A tryptophan set in a strand, with an isoleucine and several arginines nearby, marked the site on the target, a RelE/ParE family toxin from a type II toxin-antitoxin system of Sulfobacillus. The binder was a 120-residue nanobody (VHH). All structures and binding outcomes described here were computed, and none rests on a measured affinity.

Target sequence: MSRIRFARRALQDLWDYDRWRGHPNQGWDPVAFLLRQTISVYLERFPTYDELPFRALTIWDEPHGRLLDIELKRVLIAFRGKRFRVYVGPGVDPAELLVWRIRHPRQRPIEE

Starting nanobody: QVQLQESGGGLVQAGGSLRLSCAASGSLSSFINVGWYRQAPGKEREQVAGISRRGRTNYADSVKGRFTISRDNDTVYLQMNSLKPEDTAVYYCAAYEFDYDWFRIKGEYWGQGTQVTVSS

Predicted starting complex, target first:
Amino acid sequence: MSRIRFARRALQDLWDYDRWRGHPNQGWDPVAFLLRQTISVYLERFPTYDELPFRALTIWDEPHGRLLDIELKRVLIAFRGKRFRVYVGPGVDPAELLVWRIRHPRQRPIEE
Amino acid sequence: QVQLQESGGGLVQAGGSLRLSCAASGSLSSFINVGWYRQAPGKEREQVAGISRRGRTNYADSVKGRFTISRDNDTVYLQMNSLKPEDTAVYYCAAYEFDYDWFRIKGEYWGQGTQVTVSS
């Protein structure tokens, strides 16, 4: 079992990006699968959440005035000439990394 | 299903103080945020203050320095000092659940509200 786990919303983010870019069933490369692999390979280099070399952030729900106070790290991962924002939280086990959101550089960051 | 009940509202003179309480039928520790909201007649409901599960707080600009939110395991409080007539409203407590798998608010629970009236 992989210690890198993808939340359902993150898998949806990958699928949304693949659909935005591509022509499914036209014999071209499945972008979502390759991006997921790239993310997993990168994150496997770090034994725990704390060792990710990125500052912890706090997520706000500003339009509704709700301070969510969710700690996560925004990991920048290069894929096909773009820097994706990969939002990673700690699991219950410190060695487990949870990928919560994945944002293309042209998308608004979730922390804003 | 968690139930929320506000208390502590009433009539007070301008410059006075009130302390609101929001009692939960269970633990508040599972909610990502608990907050106080208010709605004056003819106005939209607005956030007054919020407190996160980890204890971080935020306030509307109109109440900063006068109001203080705090909590224990099953109760959230709002200490309101230096009250003004414009603070007159129905005050509501709300608690929010968060879904980490879908990364969104998945449930919200509201109290019935308590009236605060500040006379000149």

Numbering ran sequentially along each chain, without an antibody scheme. In the starting model, the nanobody's CDR3 placed Y100 and F103 against target I70 and W100, D101 against target R8 and R9, and Y96 against target R66. From CDR2, S52, R54 and R56 converged on target D69, while I32 and N33 of CDR1 met target L67, L68 and I70. Each design was made from the running best and compared with it.

The first design, Y100M, was predicted to bind much worse than the starting nanobody. The CDR3 tyrosine had rested on target I70 and W100, and with methionine in its place the complex could not be modelled reliably. A flexible chain may have been a poor substitute for the ring in this background, but there were no new contacts from which to judge.

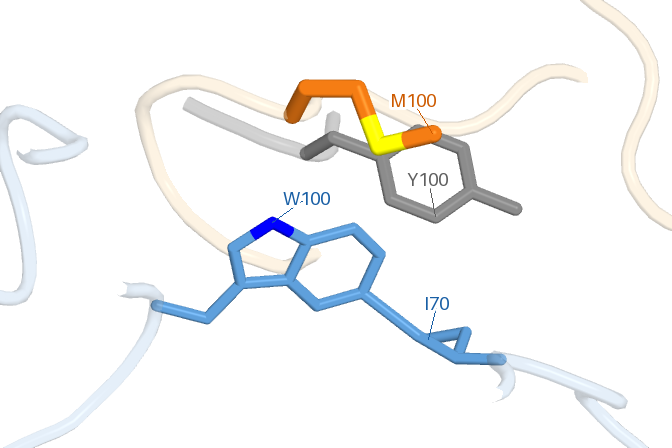
The Y100M swap beside target I70 and W100, with the old side chain in gray, the new one in orange and target residues in blue. Each close-up shows one of several predicted models, with close polar atoms joined by dashes; the text goes by what most predictions agree on, which may be fewer bonds.

With Y100F, predicted affinity decreased. Phenylalanine stayed against target W100 but left I70, and the nanobody shifted. Binder I32 and S52 lost their packing with target L68 and L67, respectively, while binder R54 gained a salt bridge to target D50. The tyrosine hydroxyl had no identified hydrogen bond to the target, so why its removal moved the binder was unclear.

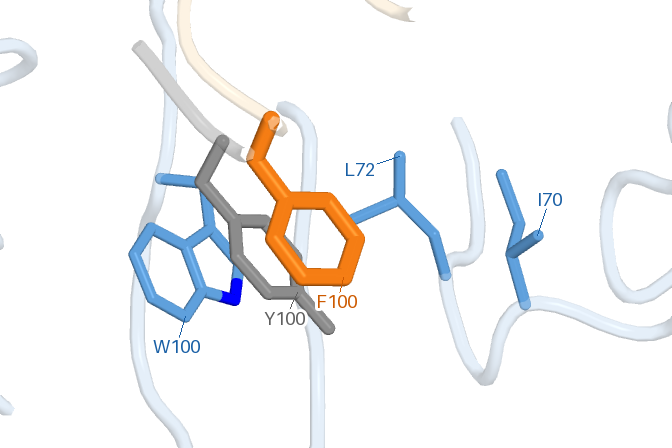
Y100F with target I70, L72 and W100, the old binder superimposed on the new pose.

The CDR3 design Y96Q/D101L/I105Y was strongly disfavored by the calculation. No dependable binding mode emerged. Binder Y96 and I105 had both leaned on target R66, and D101 had formed a salt bridge with target R8. Leucine cannot pair with that charge, a plausible cost that could not be separated from the other swaps.

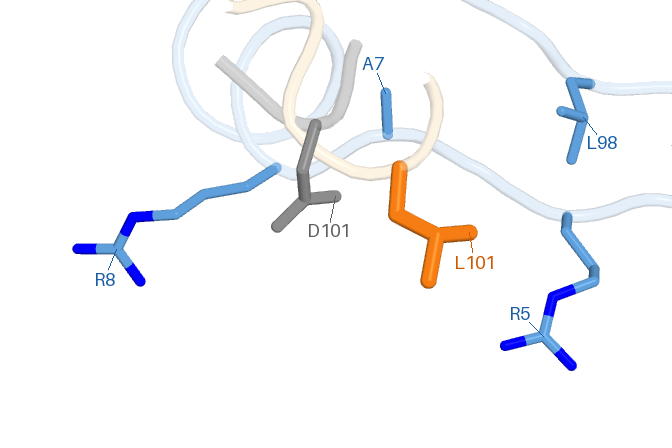
D101L among target R5, A7, R8 and L98.

The design R56N/Y100M/F103W increased predicted affinity and became the running best. In CDR2, N56 gave up the arginine's salt bridge to target D69 and hydrogen bond to T58, instead hydrogen-bonding to D69 and touching target W60. In CDR3, W103 kept the phenylalanine's contacts with target R9, I70, W100, R101 and I110, and reached I59 in place of L72. A broad indole suits such a lining of nonpolar groups and arginine stems. Binder E108 also gained a salt bridge to target R66. M100, disfavored on its own, now lay against target I70 and W100, suggesting that its effect depended on the accompanying swaps. This design alone could not apportion the gain.

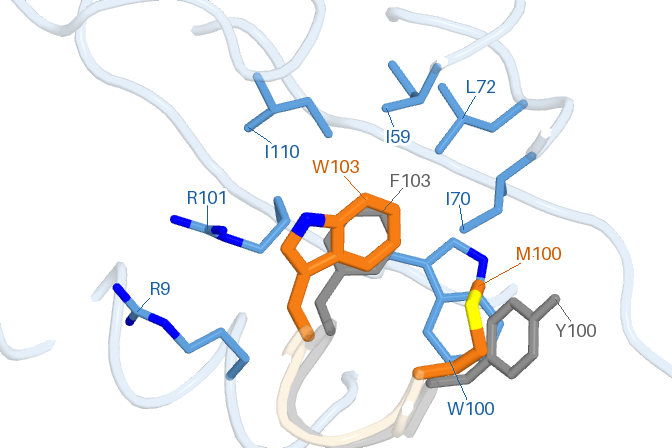
F103W and Y100M with target R9, I59, I70, L72, W100, R101 and I110.

On that new background, N33Y/S52T/D101G was expected to reduce affinity sharply. Y33 still touched target L67 but lacked the asparagine's hydrogen bond to its backbone, whereas T52 preserved the bond to target D69. G101 retained main-chain hydrogen bonds with target R8 and R9 but had no side chain for the salt bridge. Binder E108 also lost its pairing with target R66, so several polar losses probably added up.

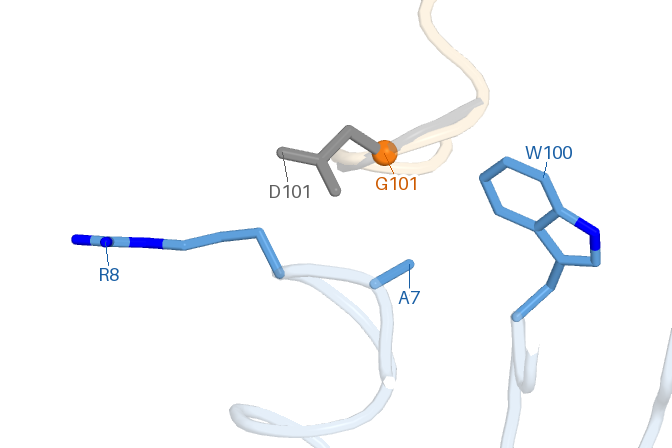
D101G next to target A7, R8 and W100.

I32F/I51F/S52M was computed to be highly unfavorable. F32 covered target L68 and I70 as isoleucine had, and position 51 had little to do with the target before or after. M52 remained near target L67 and D69 but could not replace the serine's hydrogen bond to the carboxylate, and binder N56 lost hold of D69 as well. Depriving this charge of its partners was a likely penalty.

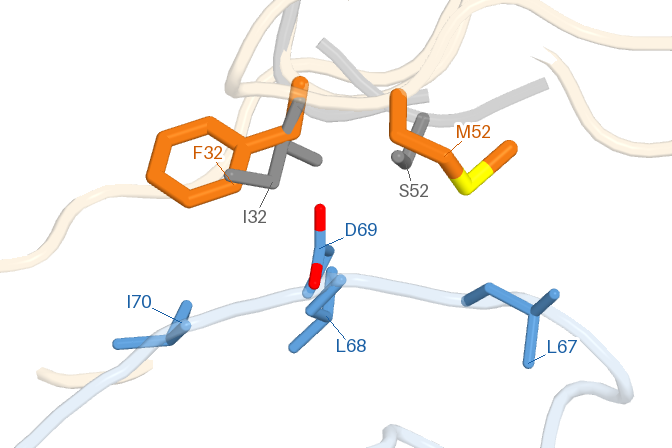
S52M and I32F along target L67, L68, D69 and I70.

The design I32W/T57E/M100F was predicted to bind worse. Despite its size, W32 made no consistent contact where isoleucine had met target L68 and I70. E57, like the threonine, only grazed target L67, and F100 kept the methionine's partners, target I70 and W100. The lost CDR1 packing was the most visible defect, although it was not tested alone.

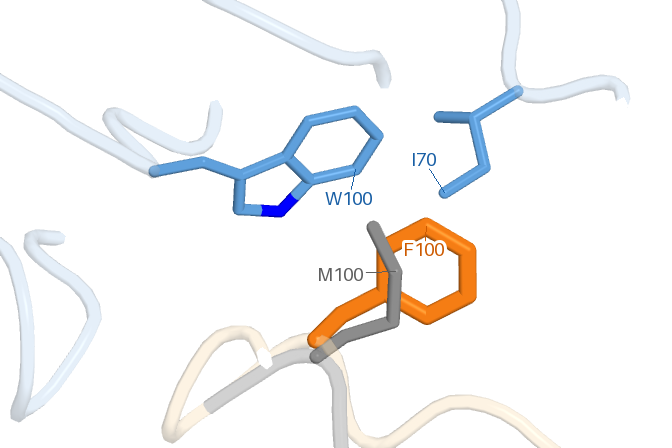
M100F facing target I70 and W100.

The single swap Y96N brought a large decrease in predicted affinity. The tyrosine had lain against target R66, which the short asparagine scarcely reached. Elsewhere, binder I32 parted from target I70, and binder R54 lost its hydrogen bond to the backbone of target D69. An aromatic face is a good partner for arginine, and this one may also have steadied neighboring contacts.

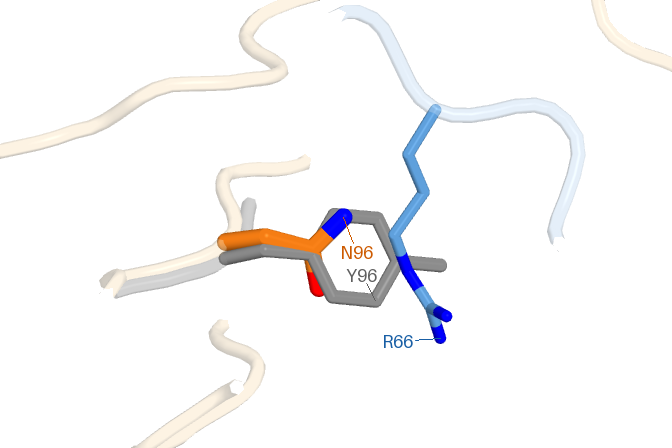
Y96N beside target R66.

I32F on its own was disfavored by the calculation. Phenylalanine kept target I70 but lost L68, and binder W103 slipped away from target I59. New contacts from binder N58 and Y96 to target L67 evidently did not compensate. The branched aliphatic side chain seemed to fit this spot better than a flat ring.

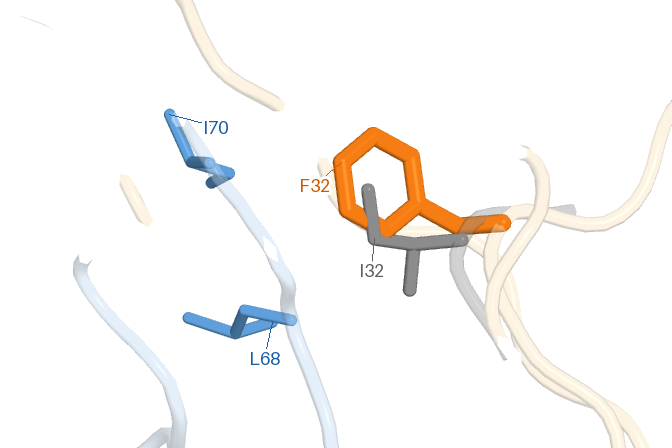
I32F with target L68 and I70.

N33Y/S52A/R54Y was predicted to bind far worse. The variant had no trustworthy placement on the target. The swaps had removed side chains that hydrogen-bonded to target L67 and D69, along with the arginine that formed salt bridges to target D69 and E71. Neither alanine nor tyrosine offers this acidic patch a positive charge, which may have contributed.

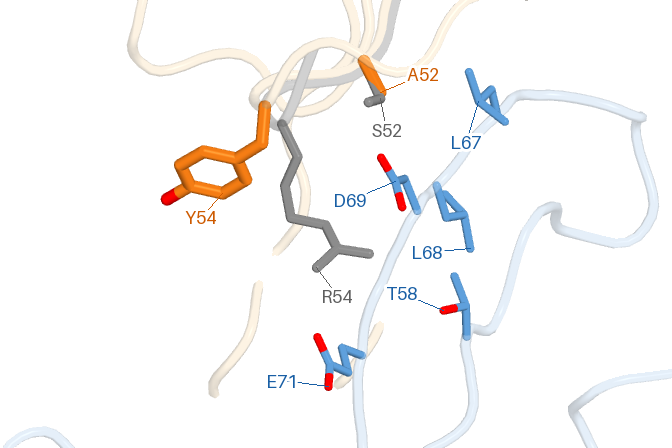
R54Y and S52A near target T58, L67, L68, D69 and E71, the variant superimposed on the earlier design's pose.

For S52N/R54L/M100Y, predicted affinity decreased steeply. N52 touched target D69 without the serine's hydrogen bond, and L54 merely brushed target E71, forfeiting the arginine's salt bridges. Binder N56 also disengaged from D69. The restored Y100 met target I70 and W100 as methionine had, so the contacts pointed mainly to the dismantled polar network of CDR2, though binder W103 lost target I59 too.

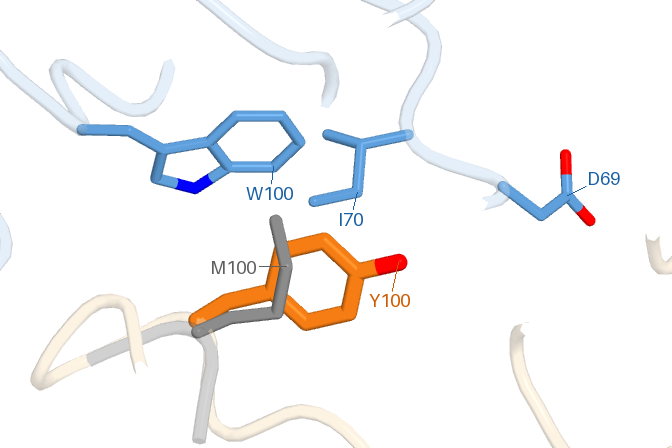
M100Y alongside target D69, I70 and W100.

I32L/Y96S/W102F was expected to reduce affinity greatly. The original side chains had met target L68 and I70, R66, and R8, respectively, but the model of the variant was too uncertain to assign new contacts. Two swaps were chemically conservative, whereas serine removed the ring beside target R66. The earlier Y96N result made that a likely contributor, without clearing the other two.

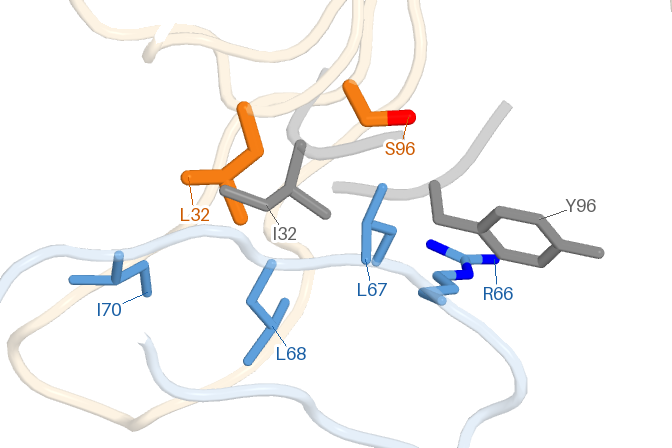
I32L and Y96S with target R66, L67, L68 and I70.

N56T left predicted affinity essentially unchanged, and N56 was retained. Threonine, like asparagine, lay against target W60 and hydrogen-bonded to target D69, although it no longer packed against the latter. Either small polar side chain appeared adequate for this role.

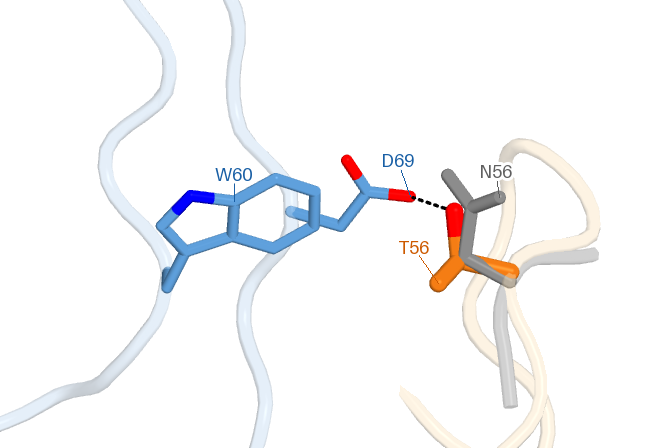
N56T with target W60 and D69.

G50S, in CDR2, was computed to be very unfavorable. Glycine had only skimmed target L67; serine instead skimmed target R66, and the whole nanobody adopted a different pose. Since there was little direct contact to lose, the glycine may have mattered by leaving room for this target loop.

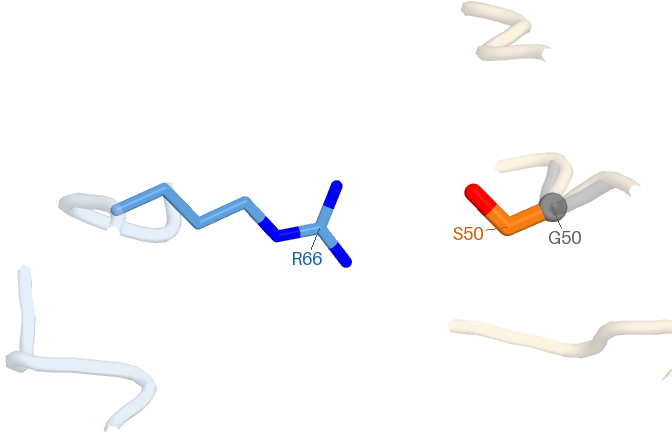
G50S near target R66, the old binder superimposed on the new pose.

With N33S, the nanobody was predicted to bind better, and this design became the running best. The CDR1 serine did what asparagine had done, resting on target L67 and hydrogen-bonding to its backbone. The contacts therefore did not explain the gain, although a shorter side chain may have made the same bond with less crowding.

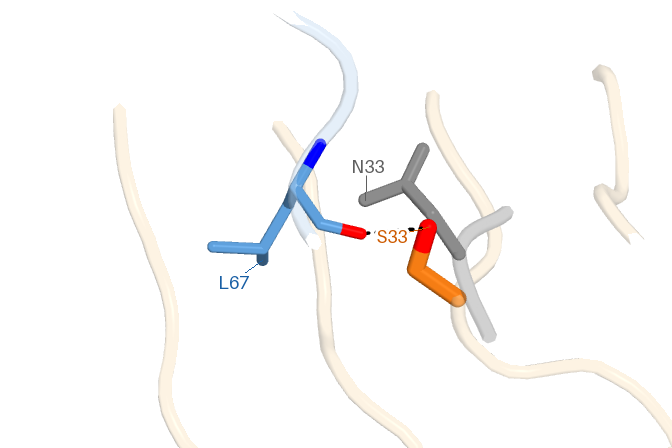
N33S beside target L67.

Y96W decreased predicted affinity relative to that design. Tryptophan lay against target R66 just as tyrosine had, and no contact was gained or lost to account for the difference. Taken with Y96N, the result suggested that this position suited a ring of tyrosine's size and shape, with no benefit from extra aromatic surface.

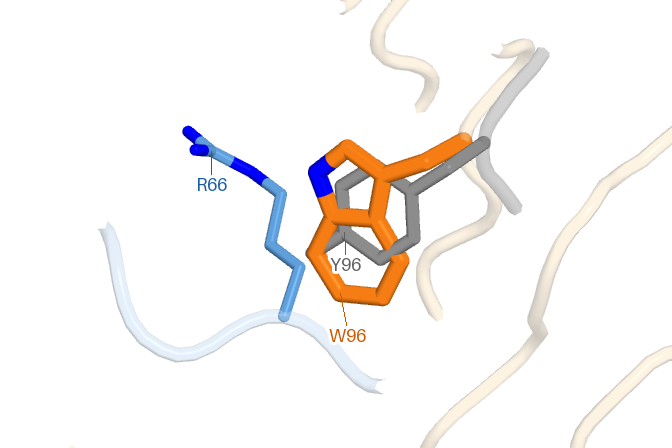
Y96W against target R66.

The reversion W103F was strongly disfavored by the calculation. In the running best, the indole touched target R9, I59, I70, L72, W100, R101 and I110, and phenylalanine kept all of these except I59. The larger ring system probably filled this pocket more completely. By isolating position 103, this design supported the tryptophan as an important part of the earlier triple swap, at least with M100 alongside it.

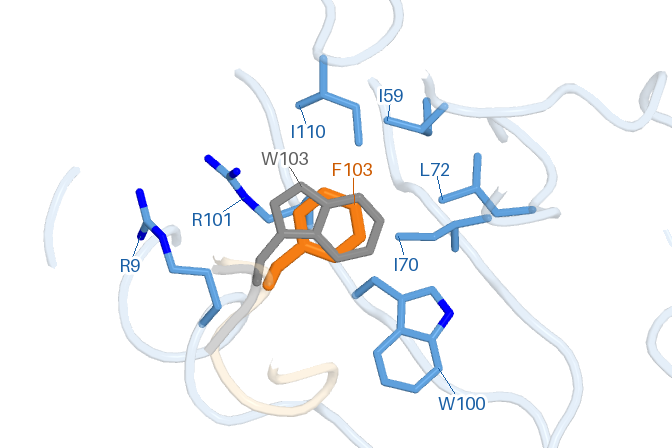
W103F among target R9, I59, I70, L72, W100, R101 and I110.

Y96H/D101E/E108G was predicted to bind much worse. E101 preserved the hydrogen bonds to the backbone of target R8 and R9, but its longer side chain formed a salt bridge with target R5 instead of R8. Neither H96 nor G108 kept a stable contact, and binder I105 also came away from target R66. That arginine thus lost both its packing partners and its countercharge, a probable cost that could not be separated from the redirected salt bridge.

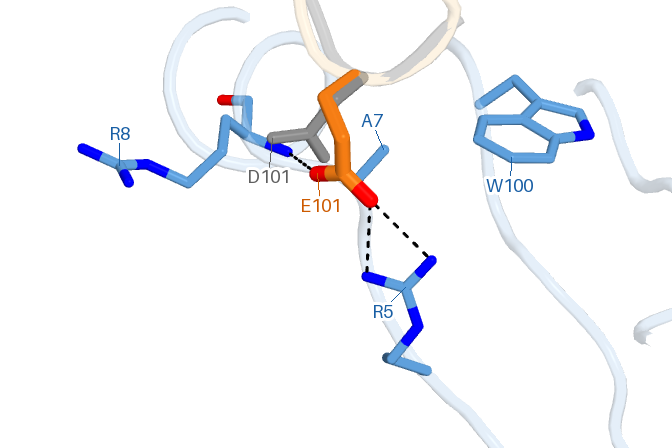
D101E with target R5, A7, R8 and W100.

The best design overall carried N33S/R56N/Y100M/F103W. It was predicted to bind far better than the starting nanobody, and its interface was modelled with confidence.

Final nanobody: QVQLQESGGGLVQAGGSLRLSCAASGSLSSFISVGWYRQAPGKEREQVAGISRRGNTNYADSVKGRFTISRDNDTVYLQMNSLKPEDTAVYYCAAYEFDMDWWRIKGEYWGQGTQVTVSS

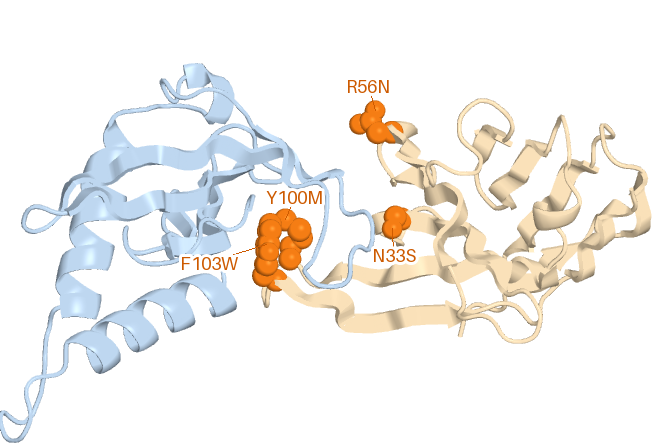
The whole final complex, with the target in pale blue, the binder in pale orange and the side chains that differ from the start as orange spheres.

The predictions favored a binder that filled the nonpolar patch around target I70 and W100 and paired with the charges around it. Tryptophan was strongly preferred to phenylalanine at binder position 103, where it also reached target I59. Binder I32 and F98 covered target L68 and I70, and designs with an aromatic residue at 32 were disfavored. Position 100 supplied further packing, but methionine was accepted there only when introduced together with N56 and W103.

Among the polar contacts, the calculation favored S52 and R54 facing the acidic patch of target D69 and E71, with a small hydrogen-bond donor, asparagine or threonine, at binder position 56. It also favored binder D101 opposite target R8, Y96 and E108 beside target R66, and a serine at 33 bonded to the backbone of target L67. The support for S52, R54, D101 and E108 came only from combined swaps and was correspondingly less direct. The changes to avoid, by these predictions, were stripping partners from target D69, R8 or R66, shrinking or enlarging the binder's tyrosine at 96, and adding even a small side chain at binder G50.